Researcher: Which surface does this nanobody cover on its target, the UPF0235 protein ISR53_10505 from Rhodospirillales?
Target: MSPCSPFSGVQGGVRVRLRLNPKASANRISGLTTDPDGNAVLKATVTAVPEDGKANAALIKMLAREWKLAKSGFDIIHGATGQNKTVFVAGGTEQLLKKLQNWASHKLGNETS
Starting binder: QVQLVESGGGLVQAGGSLRLSCAASGRTRFLSAMGWFRQAQGKEREFVATIRWSDGSTYYTNSVKGRFTISRDDATNTVYLQMNSLKPEDTAIYYCAAALVNLGGYVDSPSLYLYWGQGTQVTVSS

Predicted complex (target, then binder):
Amino acid sequence: MSPCSPFSGVQGGVRVRLRLNPKASANRISGLTTDPDGNAVLKATVTAVPEDGKANAALIKMLAREWKLAKSGFDIIHGATGQNKTVFVAGGTEQLLKKLQNWASHKLGNETS
Amino acid sequence: QVQLVESGGGLVQAGGSLRLSCAASGRTRFLSAMGWFRQAQGKEREFVATIRWSDGSTYYTNSVKGRFTISRDDATNTVYLQMNSLKPEDTAIYYCAAALVNLGGYVDSPSLYLYWGQGTQVTVSS
Repeated sequence: MSPCSPFSGVQGGVRVRLRLNPKASANRISGLTTDPDGNAVLKATVTAVPEDGKANAALIKMLAREWKLAKSGFDIIHGATGQNKTVFVAGGTEQLLKKLQNWASHKLGNETS
Repeated sequence: QVQLVESGGGLVQAGGSLRLSCAASGRTRFLSAMGWFRQAQGKEREFVATIRWSDGSTYYTNSVKGRFTISRDDATNTVYLQMNSLKPEDTAIYYCAAALVNLGGYVDSPSLYLYWGQGTQVTVSS
């Protein structure tokens, strides 16, 4: 199977698979890649160190700003101590999927390599 | 930037069969679901069937279960709808649709499908 979307609708919100690289030169959401299991994940970098949840907090702040959502609706439900993470975004599932799909179509459509 | 092109519609007598095809082209790397909706004259567009790209799971509206089969060809990014035992109430414009997200339990929501074809007419005469 080819990789599919990192975004999944679930009860009460959306799950997002991503890979976070801490201690990078910039805070950035840079596109898509695959995790070791071959699943599609969103690539992200933060400048924060990977200690005491600092990288996780920077990630949530960046995603919330990018998607214009409140930080309080975000939770890291898998991979809190690893680079491969699942983030839960609370809200109306259909509304969030539509928002994130539209965002992804512009972000992914502009990344050709 | 995904284009969907349907084919295979037409006129058929009740009890007959048709096979619809929908080929996806363009930036198809992360298509997550492809499926079919239909719209009869004077009615809302309704879900028919979808196939999830990651594992090939299929979903059907109740009125078509056992009669319609959705399938796919990964190599060509094409989905097919085999329609058997057709009834006059199956008469509609059939639209191919595709999504960039895993829809979970929302496979029947047309607002969540980002890309749409132009539609192909299926007419079932009695």

Modeller: It covers the N-terminal segment, nearby strands and one face of the C-terminal helix. Binder L100, V101, Y106, L112 and L114, all in CDR3, lie along that helix, while binder N102 pairs with the backbone of target F7 and G9. In CDR1, F30 rests on target L32 and A40. Numbering is sequential along each chain, with no antibody scheme. Every structure and effect on binding here comes from computation, not experiment.

Researcher: With the starting design as the reference, is L100R predicted to bind more or less avidly?

Modeller: Far less avidly, it seems. The leucine sits against target Q101 and S105, and its backbone hydrogen-bonds to target S5 and Q101. Arginine gives no reliable pose, perhaps because a long, charged side chain fits poorly there.

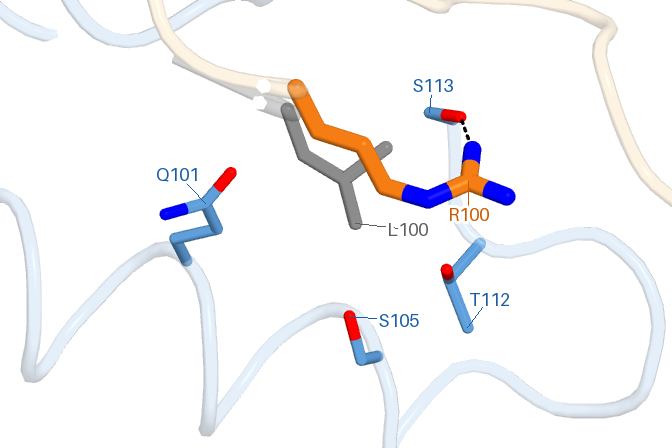
L100R with target Q101, S105, T112 and S113; close-ups show the old side chain in gray, the new in orange and the target in blue. Dashes in these pictures mark polar contacts in a single prediction; only those that persist from model to model count as bonds in the text.

Researcher: Is L100Y/N102Q predicted to be worse than the reference?

Modeller: Yes, far worse, with no dependable pose. Tyrosine adds bulk against the helix, and glutamine lengthens the binder residue that lies on target S8 and pairs with that strand. Either could disturb the fit.

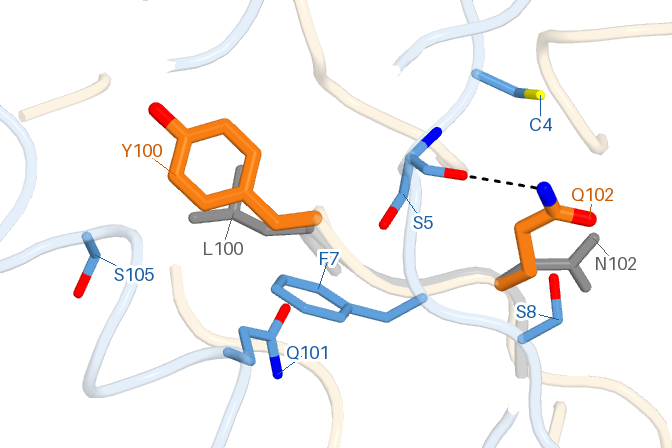
L100Y/N102Q with target C4, S5, F7, S8, Q101 and S105.

Researcher: Does L112S improve the binder?

Modeller: It appears not; predicted binding worsens. The leucine lies across target E94, L97 and K98. Serine keeps the backbone hydrogen bond to target Q101 but loses that packing, suggesting that this helix face needs a larger nonpolar side chain.

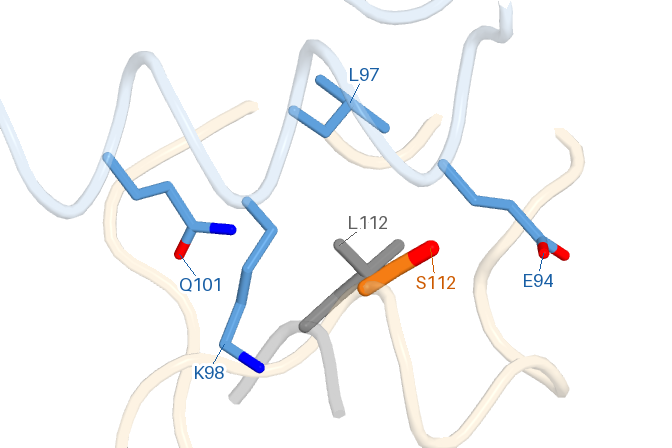
L112S with target E94, L97, K98 and Q101.

Researcher: Does Y106E/L114I hurt or help predicted binding?

Modeller: It hurts greatly, and the pose becomes uncertain. Binder Y106 covers target T93 and E94, so glutamate there might be repelled by E94. But binder L114, which rests on target Q101, changes shape too, and the effects can't be separated.

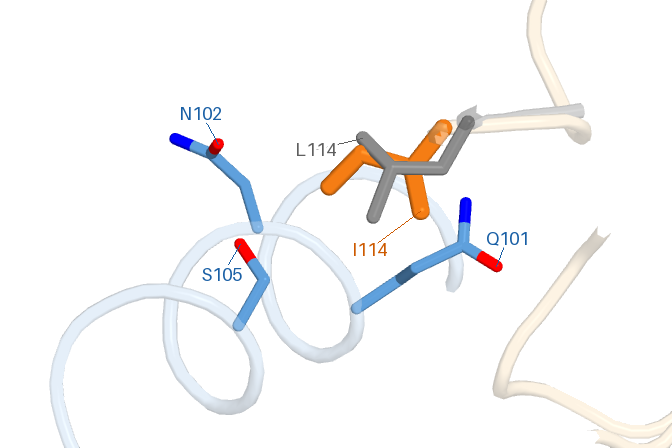
L114I, from Y106E/L114I, with target Q101, N102 and S105.

Researcher: Is Y106I expected to enhance or reduce affinity?

Modeller: It is expected to reduce it sharply. Isoleucine still touches target T93 and E94. Binder L100 loses target S105, while binder N102 gains hydrogen bonds to target S5 and S8. These shifts hardly explain so large a drop; the flat aromatic ring may help shape CDR3.

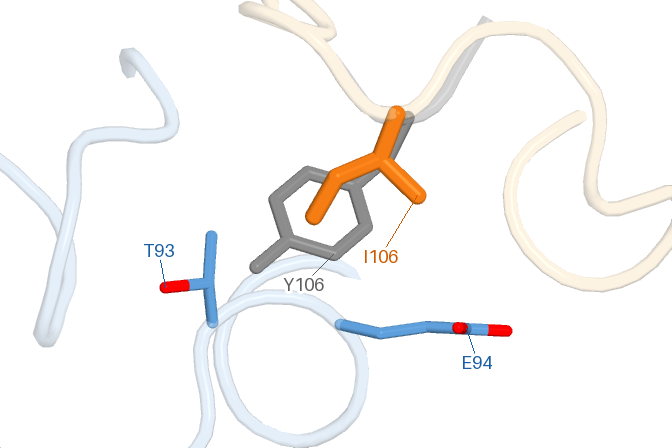
Y106I with target T93 and E94.

Researcher: After R27T, is the modelled binding more or less avid?

Modeller: More avid, so this becomes the reference. The CDR1 arginine only grazes target L108, E111 and T112, and threonine makes no lasting contact. The contacts leave the gain unexplained, though shedding a flexible, little-used side chain may help.

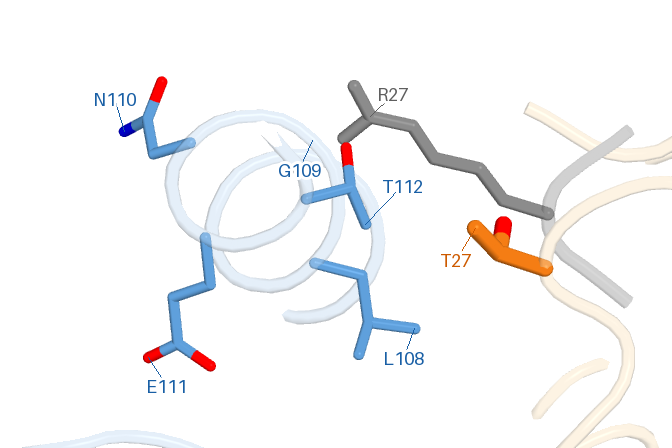
R27T with target L108, G109, N110, E111 and T112.

Researcher: Is W53Y predicted to be worse than that reference?

Modeller: No, it is about equivalent, and tryptophan stays. This CDR2 residue trades a hydrogen bond to target S2 for packing against target C4. Either ring seems acceptable beside the target's N-terminus.

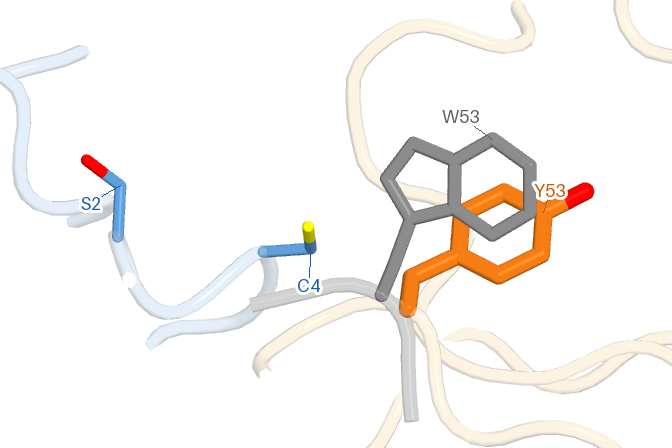
W53Y with target S2 and C4.

Researcher: Is the binder improved by F30Y/L31M?

Modeller: Apparently not; computed binding weakens. In the reference, binder F30 reaches target P3, L32, T33, A40 and L108. Tyrosine loses T33 and L108, and binder L100 also loses L108. A hydroxyl may suit this largely nonpolar patch poorly, but L31M, which gives up a faint touch on target P3, could contribute.

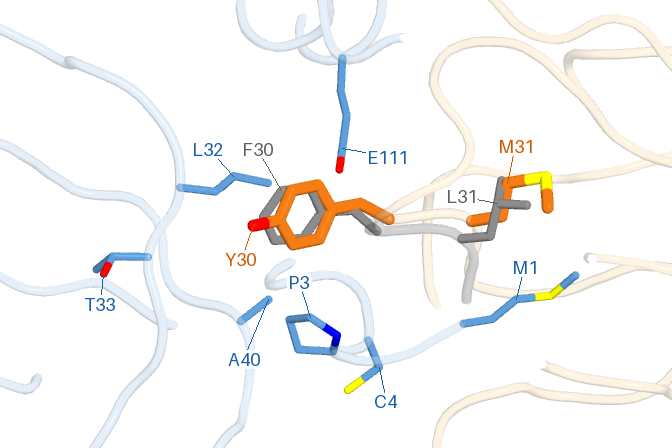
F30Y/L31M with target M1, P3, C4, L32, T33, A40 and E111.

Researcher: Does L100S hurt or help in the predictions?

Modeller: It hurts a great deal. Serine keeps the backbone hydrogen bonds and adds its own to target Q101, but the leucine's packing on target Q101, S105 and L108 disappears. Binder F30 loses L108 too. A polar bond apparently can't replace that nonpolar cover.

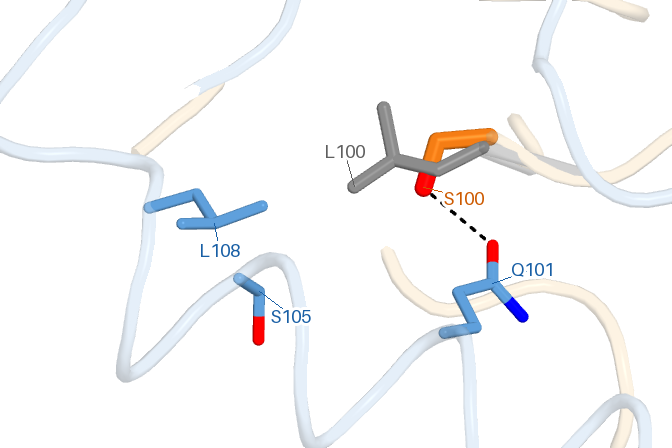
L100S with target Q101, S105 and L108.

Researcher: Should F30W/S109N be expected to enhance or reduce affinity?

Modeller: It is expected to enhance it, and both mutations enter the reference. Tryptophan keeps the phenylalanine's partners and extends to target T34, plausibly filling the patch better. In CDR3, N109 hydrogen-bonds to target E94, which the serine only brushes in the previous reference, while binder S111 loses its bond to E94. Either mutation could supply the gain.

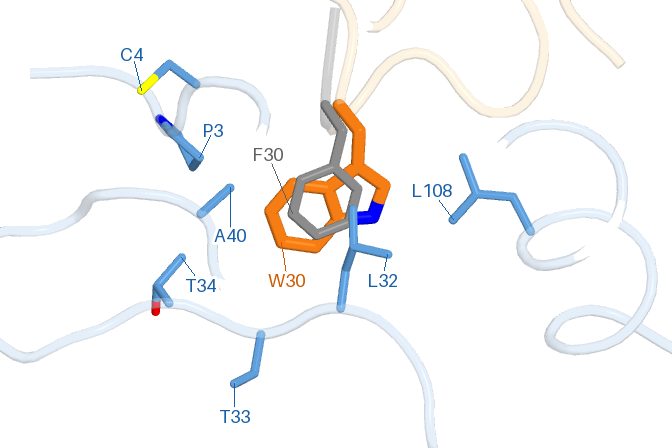
F30W, from F30W/S109N, with target P3, C4, L32, T33, T34, A40 and L108.

Researcher: With W30L/L103W, is the binder predicted to hold on more or less avidly?

Modeller: Much less avidly. Leucine at binder position 30 keeps target L32 and L108 and picks up P6, but loses P3, T33, T34 and A40. Binder W103 only skims target G9 and L97, and binder L112 loses L97. Both a thinly covered patch and a crowded CDR3 are possible causes.

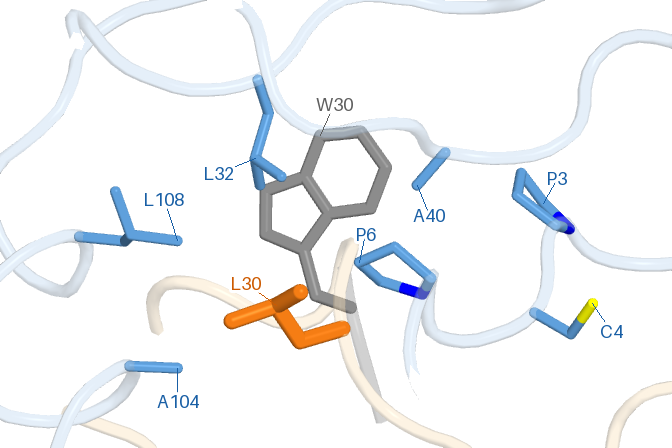
W30L, from W30L/L103W, with target P3, C4, P6, L32, A40, A104 and L108.

Researcher: Is A99D a worse predicted binder than the reference?

Modeller: Yes, much worse, and no convincing pose emerges. The alanine, near the base of CDR3, scarcely meets target Q101. Aspartate may put a charge where there is little room or water, so even a lightly contacting position can be sensitive.

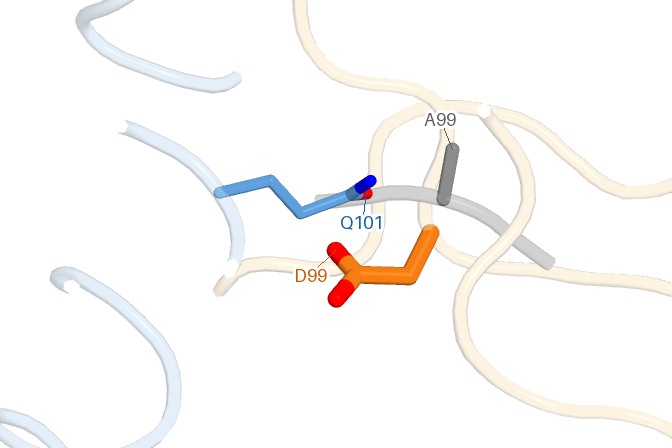
A99D laid onto the earlier design's pose, with target Q101.

Researcher: Does R29K/L112R improve the binder?

Modeller: It appears not; predicted binding falls steeply, without a trustworthy pose. R29K is a conservative CDR1 change with only light contact to target P3 and T34 at stake. L112R puts a charge over target L97 and beside K98, making it the likelier cause despite nearby E94, though it isn't isolated.

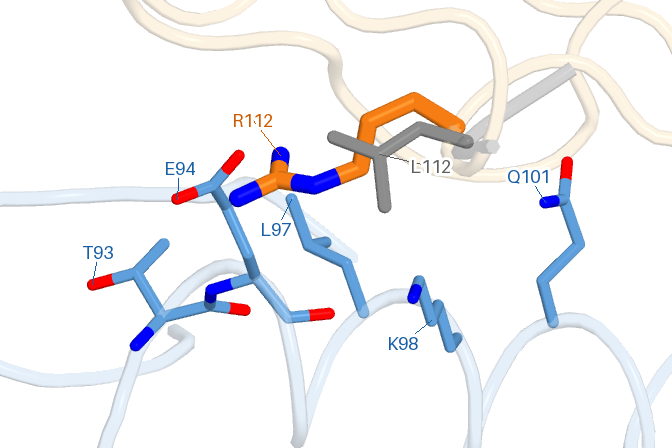
L112R, from R29K/L112R, laid onto the earlier design's pose, with target T93, E94, L97, K98 and Q101.

Researcher: Does R52S/W53L hurt or help modelled binding?

Modeller: It helps, and the pair is carried forward. Neither old CDR2 side chain holds a steady contact in the outgoing reference. S52 has none either, and L53 just brushes target S2 and C4. Elsewhere, hydrogen bonds appear from binder R29 to target T34, and from binder S32 and S54 to the backbone of target S5 and C4, respectively. Smaller side chains may let the loops settle closer.

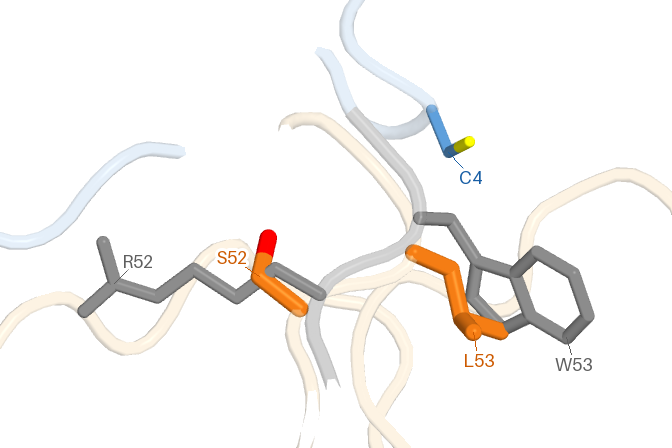
R52S/W53L with target C4.

Researcher: Is L112P expected to raise or lower affinity?

Modeller: It is expected to lower it greatly. Proline keeps target L97 and the backbone bond to Q101, but loses E94 and K98. It probably covers too little of the helix, and its rigid ring may also strain CDR3.

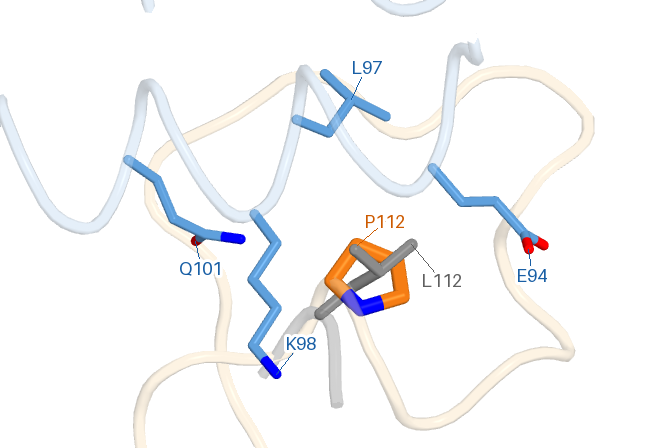
L112P with target E94, L97, K98 and Q101.

Researcher: After S32G/L100I, is predicted binding more or less avid?

Modeller: Apparently neither; it looks unchanged, and the reference stands. Isoleucine preserves the leucine's contacts and adds target A104. Glycine loses the bond to target S5, and the hydrogen bonds from binder R29 and S54 also vanish. Those bonds may be dispensable, or isoleucine may offset their loss.

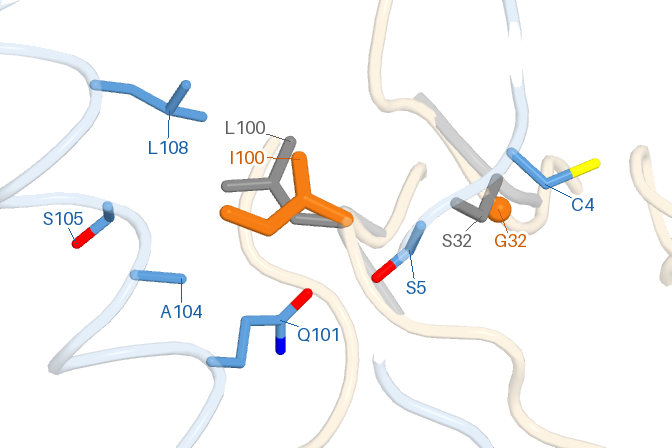
S32G/L100I with target C4, S5, Q101, A104, S105 and L108.

Researcher: Is S54Y/L112H predicted to be worse than the reference?

Modeller: Yes, far worse. Binder H112 keeps target E94 and the backbone bond to Q101 but loses L97 and K98. Binder Y54 rests on target C4, giving up the serine's hydrogen bond there and its contact with P3. Lost helix packing fits the other results at position 112, but the tyrosine may share the blame.

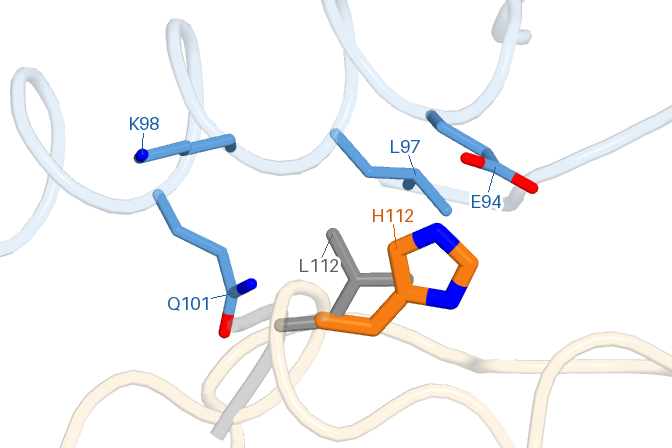
L112H, from S54Y/L112H, with target E94, L97, K98 and Q101.

Researcher: Which design comes out best over all these rounds?

Modeller: The one carrying R27T/F30W/R52S/W53L/S109N. It is predicted to bind far better than the start, with a confidently modelled interface.
Final binder: QVQLVESGGGLVQAGGSLRLSCAASGTTRWLSAMGWFRQAQGKEREFVATISLSDGSTYYTNSVKGRFTISRDDATNTVYLQMNSLKPEDTAIYYCAAALVNLGGYVDNPSLYLYWGQGTQVTVSS

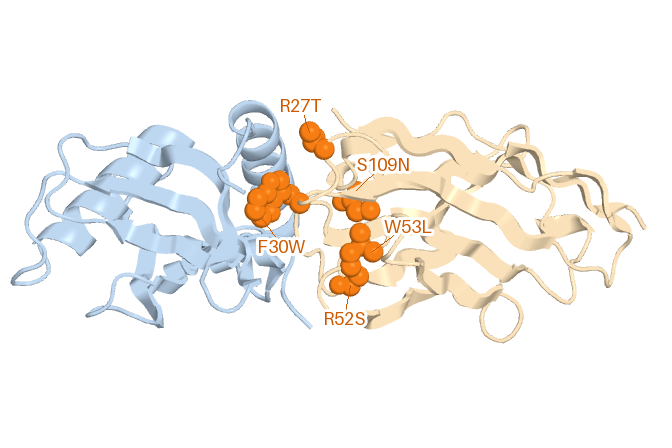
The final complex, with the target pale blue, the binder pale orange and side chains that differ from the start as orange spheres.

Researcher: What does this target want from a binder?

Modeller: The predictions favor close, mostly nonpolar cover of its helix by CDR3: leucine or possibly isoleucine at binder position 100, leucine at 112 and tyrosine at 106. Binder V101 on target F7 and L97, and binder N102 paired with the target's strand, complete that core, though neither is varied alone. CDR1 seems best served by a large aromatic at 30, with tryptophan spanning the patch around target L32, A40 and L108. Around the edges, the favored design has threonine at 27, smaller side chains at 52 and 53, and asparagine at 109 bonding to target E94, although only the threonine's benefit is isolated.

The predictions argue against a charge at binder position 99 or 100, serine at 100 or 112, proline at 112 and removing the ring at 106. At 100 and 112, keeping the backbone hydrogen bonds appears insufficient once side-chain packing is lost.